# Substitutions in a minibinder against MORN repeat-containing protein 5

The target is MORN repeat-containing protein 5 from Emiliania huxleyi.

Target sequence: GERNEAGEAEGRGVCRYPDGAVYDGEWKADKKEGRGVYRFADGVVDSCFYKQSAPVGEGVRWLADGQRAWRLRNWHRVEEISLEEARQTAERLGLPLPSPLPGA

Starting binder, the first reference: MAEVIRRFRRLVRRMRGLERQGAPGTPTLAEEFRRSVNRFRAAFREGGNPEALRDILDVMQSTADEAEELVRAAQ

Predicted structure:
Amino acid sequence: GERNEAGEAEGRGVCRYPDGAVYDGEWKADKKEGRGVYRFADGVVDSCFYKQSAPVGEGVRWLADGQRAWRLRNWHRVEEISLEEARQTAERLGLPLPSPLPGA
Amino acid sequence: MAEVIRRFRRLVRRMRGLERQGAPGTPTLAEEFRRSVNRFRAAFREGGNPEALRDILDVMQSTADEAEELVRAAQ
């Protein structure tokens, strides 16, 4: 991934965690910052904005079965939504869609 | 930072105890809790500020509170 003058993650990049989760998104000074997709080891996927490695604002979670999704707000599940509504929500917010979607 | 880690450990122990009671619906909450644990560890490794870490702990607490409600309802 891209690096700043201090050698820290900056720009777009991918991080694989020891527990099997993978973050693919934007970084600033070694912290998640901006838009990103976080895929949990169990196949659940979140797309949201980040500030200093914390999800902020509205986001979308796809469950591992590939059939259900949730609207998120600051890490909290707010309501279950359809897959079509999840796609529309991500598009409205300018958030990346996971590729592949869970269950694919 | 010692207080954040202490709270994290307490929440993990609390959720394990709630899971052992076997109430309906707690396995799903345990999965959600484990995802939050993964997020906490990732943020901690990245040097996340105390505010971000506390936000994750608040989510973990909410999940444990929900699990406790299910346990109480089953008694």

All structures and effects described here are computed predictions, with no experimental test behind them.

## D55I

Binder D55, in helix 3, has no steady target contact. With D55I, the predicted association with the target seems to improve. The isoleucine rests against target A54, probably offering a nonpolar contact that aspartate cannot. This variant becomes the reference.

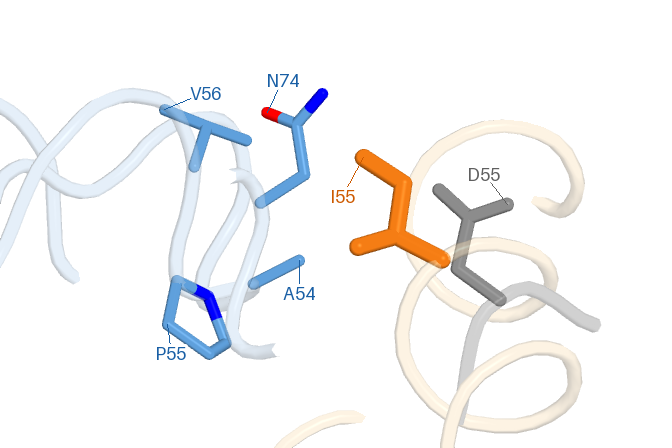
D55I, with the old side chain in gray, the new one in orange, and target A54, P55, V56 and N74 in blue. Each close-up shows one of several predicted models, with close polar atoms joined by dashes; the text counts only contacts that most of the models share.

## E66I

Binder E66, in helix 3, forms a salt bridge with target R77. If E66I were made, predicted binding would probably be severely compromised. The variant cannot be placed reliably on the target. Isoleucine cannot pair with arginine, which suggests that the charge pair matters. E66 stays.

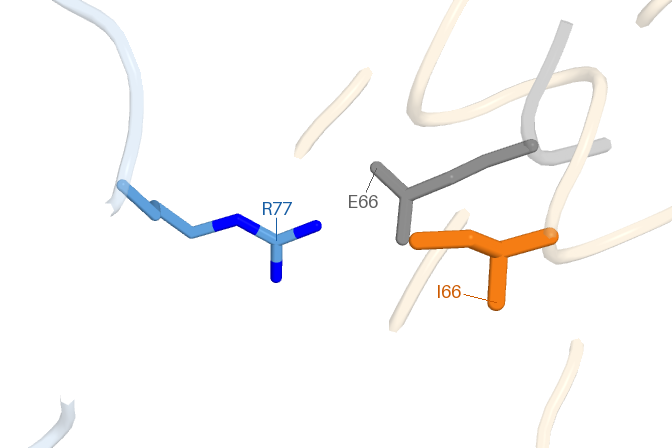
E66I beside target R77.

## N49D

N49D changes a residue in the binder loop between helices 2 and 3 that lies against target Q52. Predicted affinity after this substitution: reduced. The aspartate only grazes Q52, and binder I55 loses target A54 as nearby contacts shift. A neutral amide seems the better neighbor for glutamine, and N49 stays.

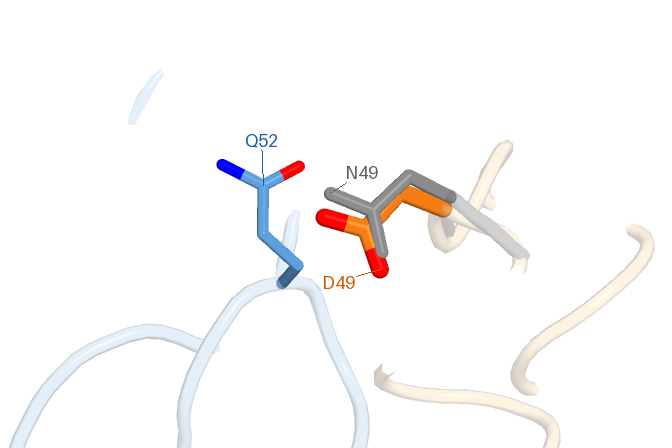
N49D beside target Q52.

## A52T

Binder A52, in helix 3, also touches target Q52. With the A52T variant, binding is expected to decrease relative to the reference. Threonine meets target A54 instead, and binder A43 loses target S53. The branched side chain may disturb a close fit, and the reference keeps alanine.

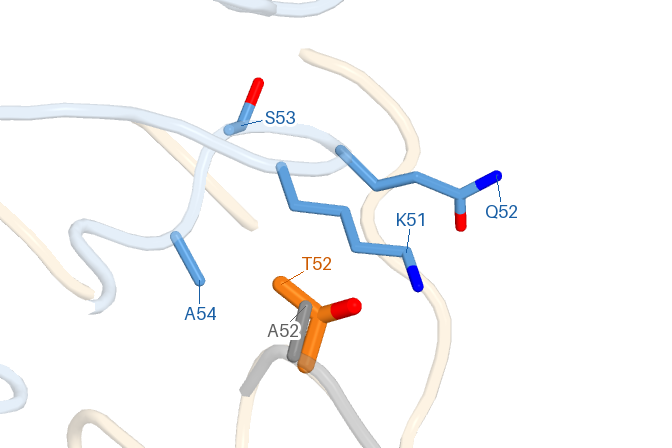
A52T with target K51, Q52, S53 and A54.

## V59Y

Binder V59, in helix 3, sits against target W75 and H76. With V59Y, the modelled association seems to deteriorate. Tyrosine keeps both partners and binder I56 gains contact with target W75, so the contacts do not explain the decline. V59 stays.

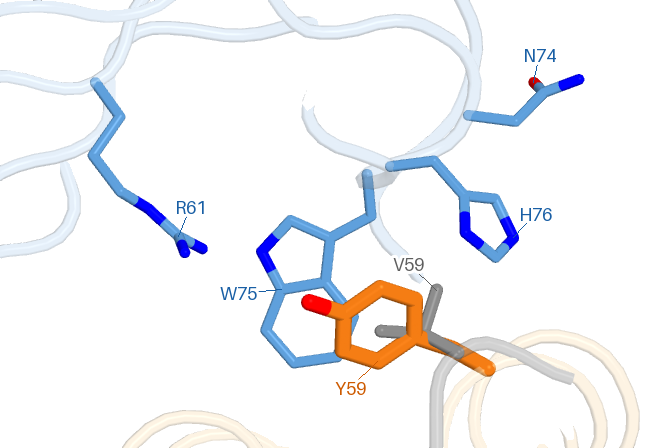
V59Y with target R61, N74, W75 and H76.

## E46D

Binder E46, in helix 2, hydrogen-bonds to target Y17 and S53, lies against W27 and S53, and forms a salt bridge with K32. If E46D were made, predicted binding would probably be about the same. Aspartate gives up the packing but keeps the hydrogen bonds and salt bridge, suggesting that the carboxylate matters most. Gains and losses elsewhere may also offset each other. The reference keeps E46.

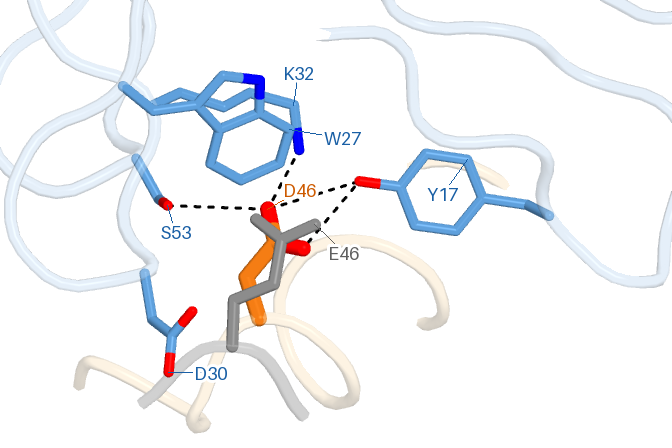
E46D with target Y17, W27, K32 and S53.

## S36D

Binder S36, in helix 2, rests against target W75. Predicted affinity after S36D: reduced. Aspartate makes no lasting target contact, perhaps because a strongly hydrated charge is poorly suited to lie against the tryptophan ring. S36 stays.

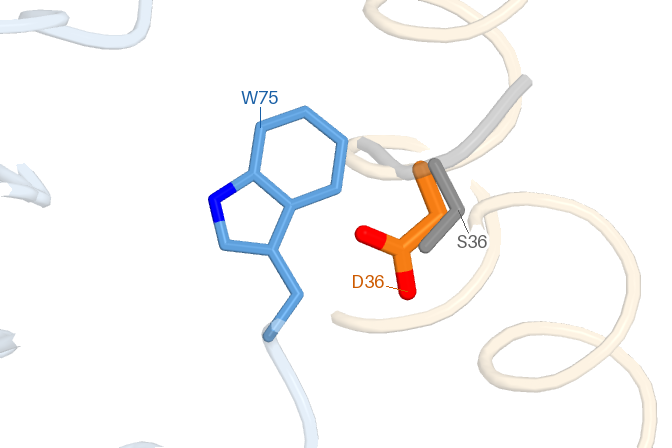
S36D beside target W75.

## E66D

E66D shortens the binder side chain that pairs with target R77. For this variant, binding is expected to decrease relative to the reference. The charge remains but the salt bridge disappears. Together with E66I, this suggests that the position needs both a negative charge and glutamate's reach, and E66 is retained.

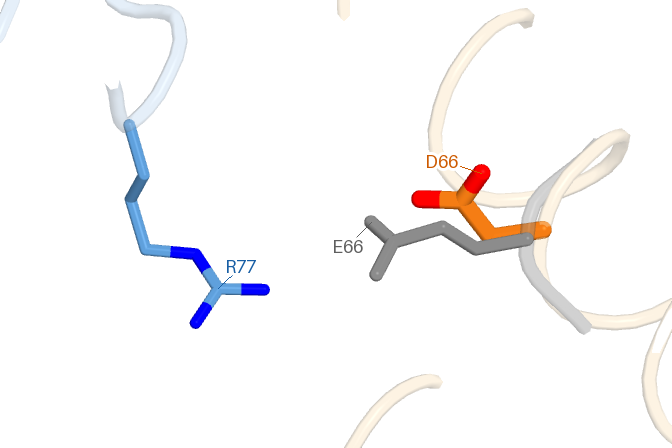
E66D beside target R77.

## S36L

S36L puts a larger, nonpolar side chain where the binder's serine touches target W75. With this substitution, the modelled association seems to deteriorate sharply. No dependable bound arrangement emerges. Since aspartate and leucine both fare worse, the space beside W75 may admit only a small residue. Serine stays.

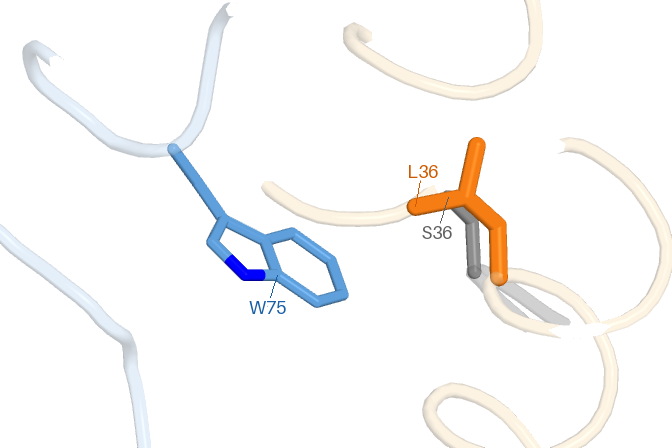
S36L beside target W75.

## R39M

Binder R39, in helix 2, lies among target Y38, Y50 and W75, with a hydrogen bond to Y50 and a salt bridge to target D46. If R39M were made, predicted binding would probably be greatly improved. Methionine gives up those polar bonds and nestles against target Y38, F40, P55 and W75. This largely aromatic pocket likely prefers a flexible, nonpolar chain, as the cost of stripping water from arginine can outweigh a salt bridge. The variant, which also carries D55I, becomes the reference.

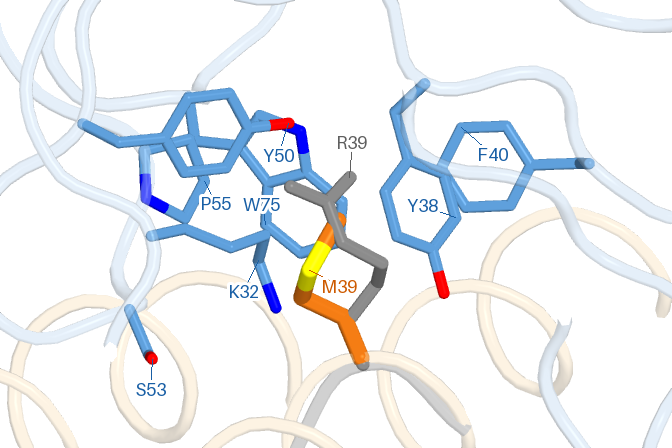
R39M with target Y38, F40, Y50, P55 and W75.

## G47I

Binder G47, in the loop after helix 2, only brushes target K31. Predicted affinity after G47I: greatly reduced. The binder's placement becomes too uncertain for contacts to be read. The turn may need a backbone shape that glycine adopts easily, or it may lack room for isoleucine. G47 stays.

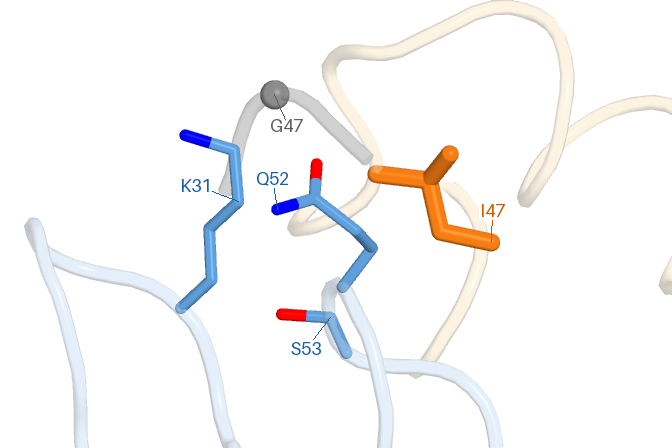
G47I superimposed on the reference complex, with target K31, Q52 and S53.

## G48A

The next binder loop residue, G48, makes glancing contact with target K31 and Q52. With the G48A variant, binding is expected to increase greatly relative to the reference. Alanine only skims those residues and target S53, so contacts do not explain the gain. It may instead restrict the loop to a favorable shape. G48A joins D55I and R39M in the reference.

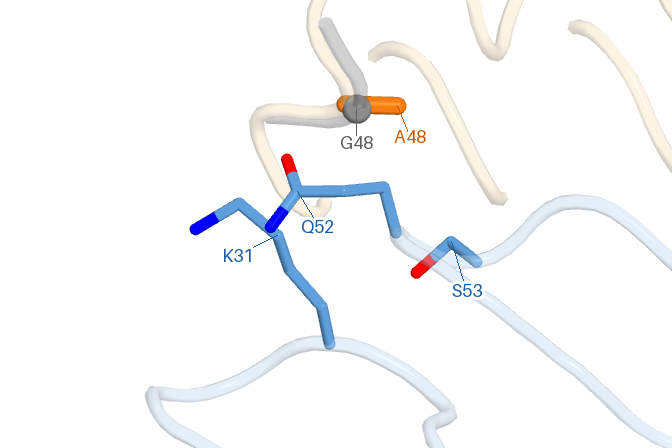
G48A with target K31, Q52 and S53.

## A42Y

Binder A42, in helix 2, touches target Y17. With A42Y, the predicted association seems to hold. Tyrosine spans target Y17, P18 and D19 and hydrogen-bonds to the backbone and side chain of D19, while binder N38 loses its packing there. The new interactions may largely replace existing ones. The reference keeps A42.

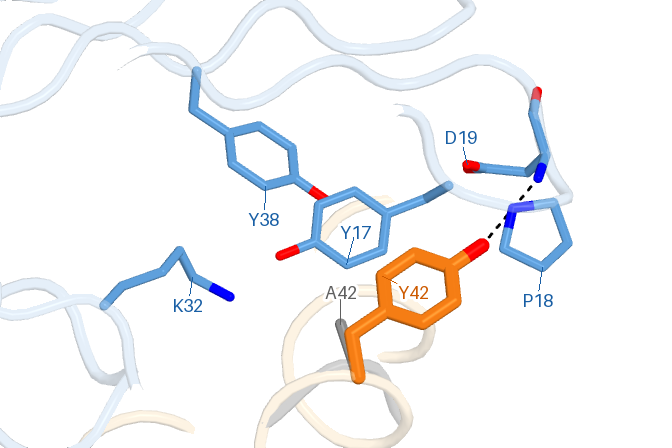
A42Y with target Y17, P18 and D19.

## E46F

E46F replaces the binder glutamate that bonds with target Y17, S53 and K32 and lies against W27. If this substitution were made, predicted binding would probably be severely compromised. Phenylalanine contacts only Y17, and binder M39, A43 and N49 lose contact with target Y50, S53 and Q52, respectively. Given that aspartate is tolerated, the missing carboxylate is the likely cause, perhaps worsened by the ring's bulk. E46 stays.

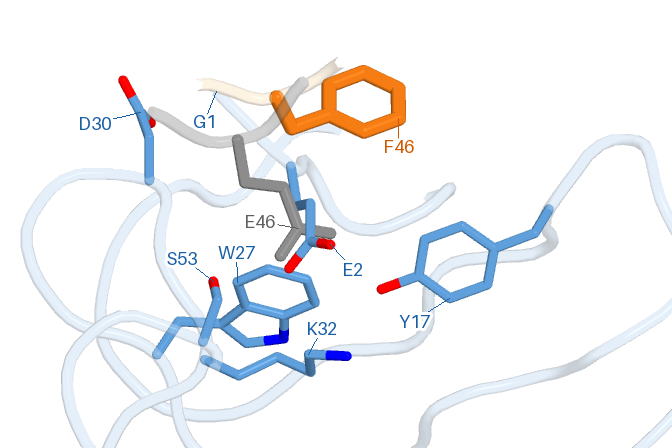
E46F with target Y17, W27, K32 and S53.

## I56S

Binder I56, in helix 3, leans on target A54. Predicted affinity after I56S: reduced. Serine loses A54 and scarcely reaches target W75, while binder N49 loses target Q52. A small polar residue probably cannot supply the nonpolar bulk that suits this spot. I56 stays.

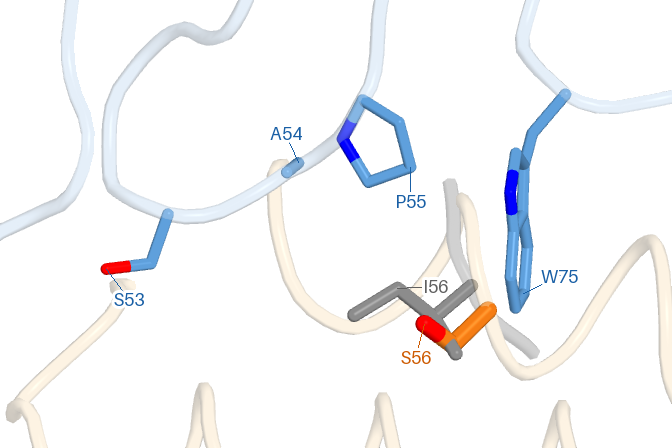
I56S with target S53, A54, P55 and W75.

## M15F

Binder M15, in helix 1, makes no persistent contact with the target. With the M15F variant, binding is expected to stay about level with the reference. Phenylalanine makes none either, consistent with a position outside the interface. M15 is kept.

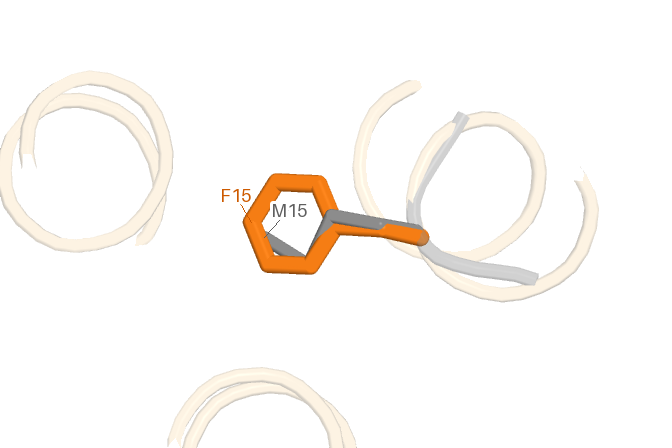
M15F, with no target residue near enough to be drawn.

## The resulting design

The best design carries R39M, G48A and D55I. It is predicted to bind far better than the starting binder, and its interface is modelled with confidence.

Final sequence: MAEVIRRFRRLVRRMRGLERQGAPGTPTLAEEFRRSVNMFRAAFREGANPEALRIILDVMQSTADEAEELVRAAQ

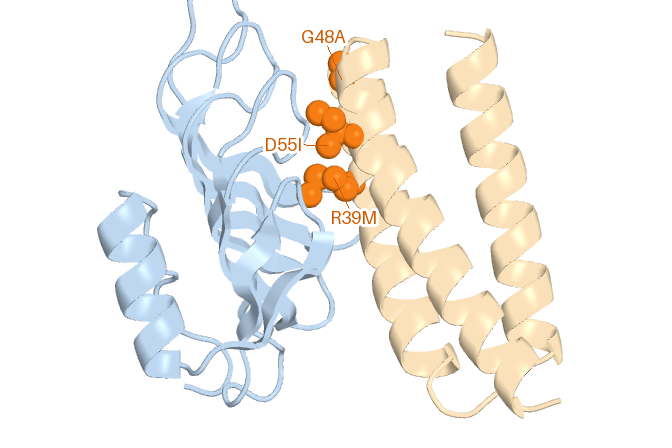
The whole final complex, with the target in pale blue, the binder in pale orange and the substituted side chains as orange spheres.

## What this target wants from a binder

On binder helix 2, the predictions favor a flexible, nonpolar methionine at 39, in the pocket formed by target Y38, F40, Y50, P55 and W75. They also favor a carboxylate at binder position 46, glutamate or aspartate, to engage target Y17, K32 and S53. Binder R35 pairs with target D42 and binder N38 hydrogen-bonds to target D19, although no variant tests either position.

On helix 3, the predictions favor aliphatic side chains: isoleucines at 55 and 56 against target A54, and valine at 59 against target W75 and H76. Glutamate at 66 supplies the charge and length to reach target R77. In the binder's connecting loop, the preferred residues are G47, A48 and a neutral N49.

The predictions argue against added bulk at binder positions 36, 47, 52 and 59, aspartate at 36, 49, 55 or 66, serine at 56, and a nonpolar residue at 46 or 66. Positions 15 and 42 accept an aromatic ring without benefit. Across these variants, matching the local chemistry and space appears to matter more than adding contacts.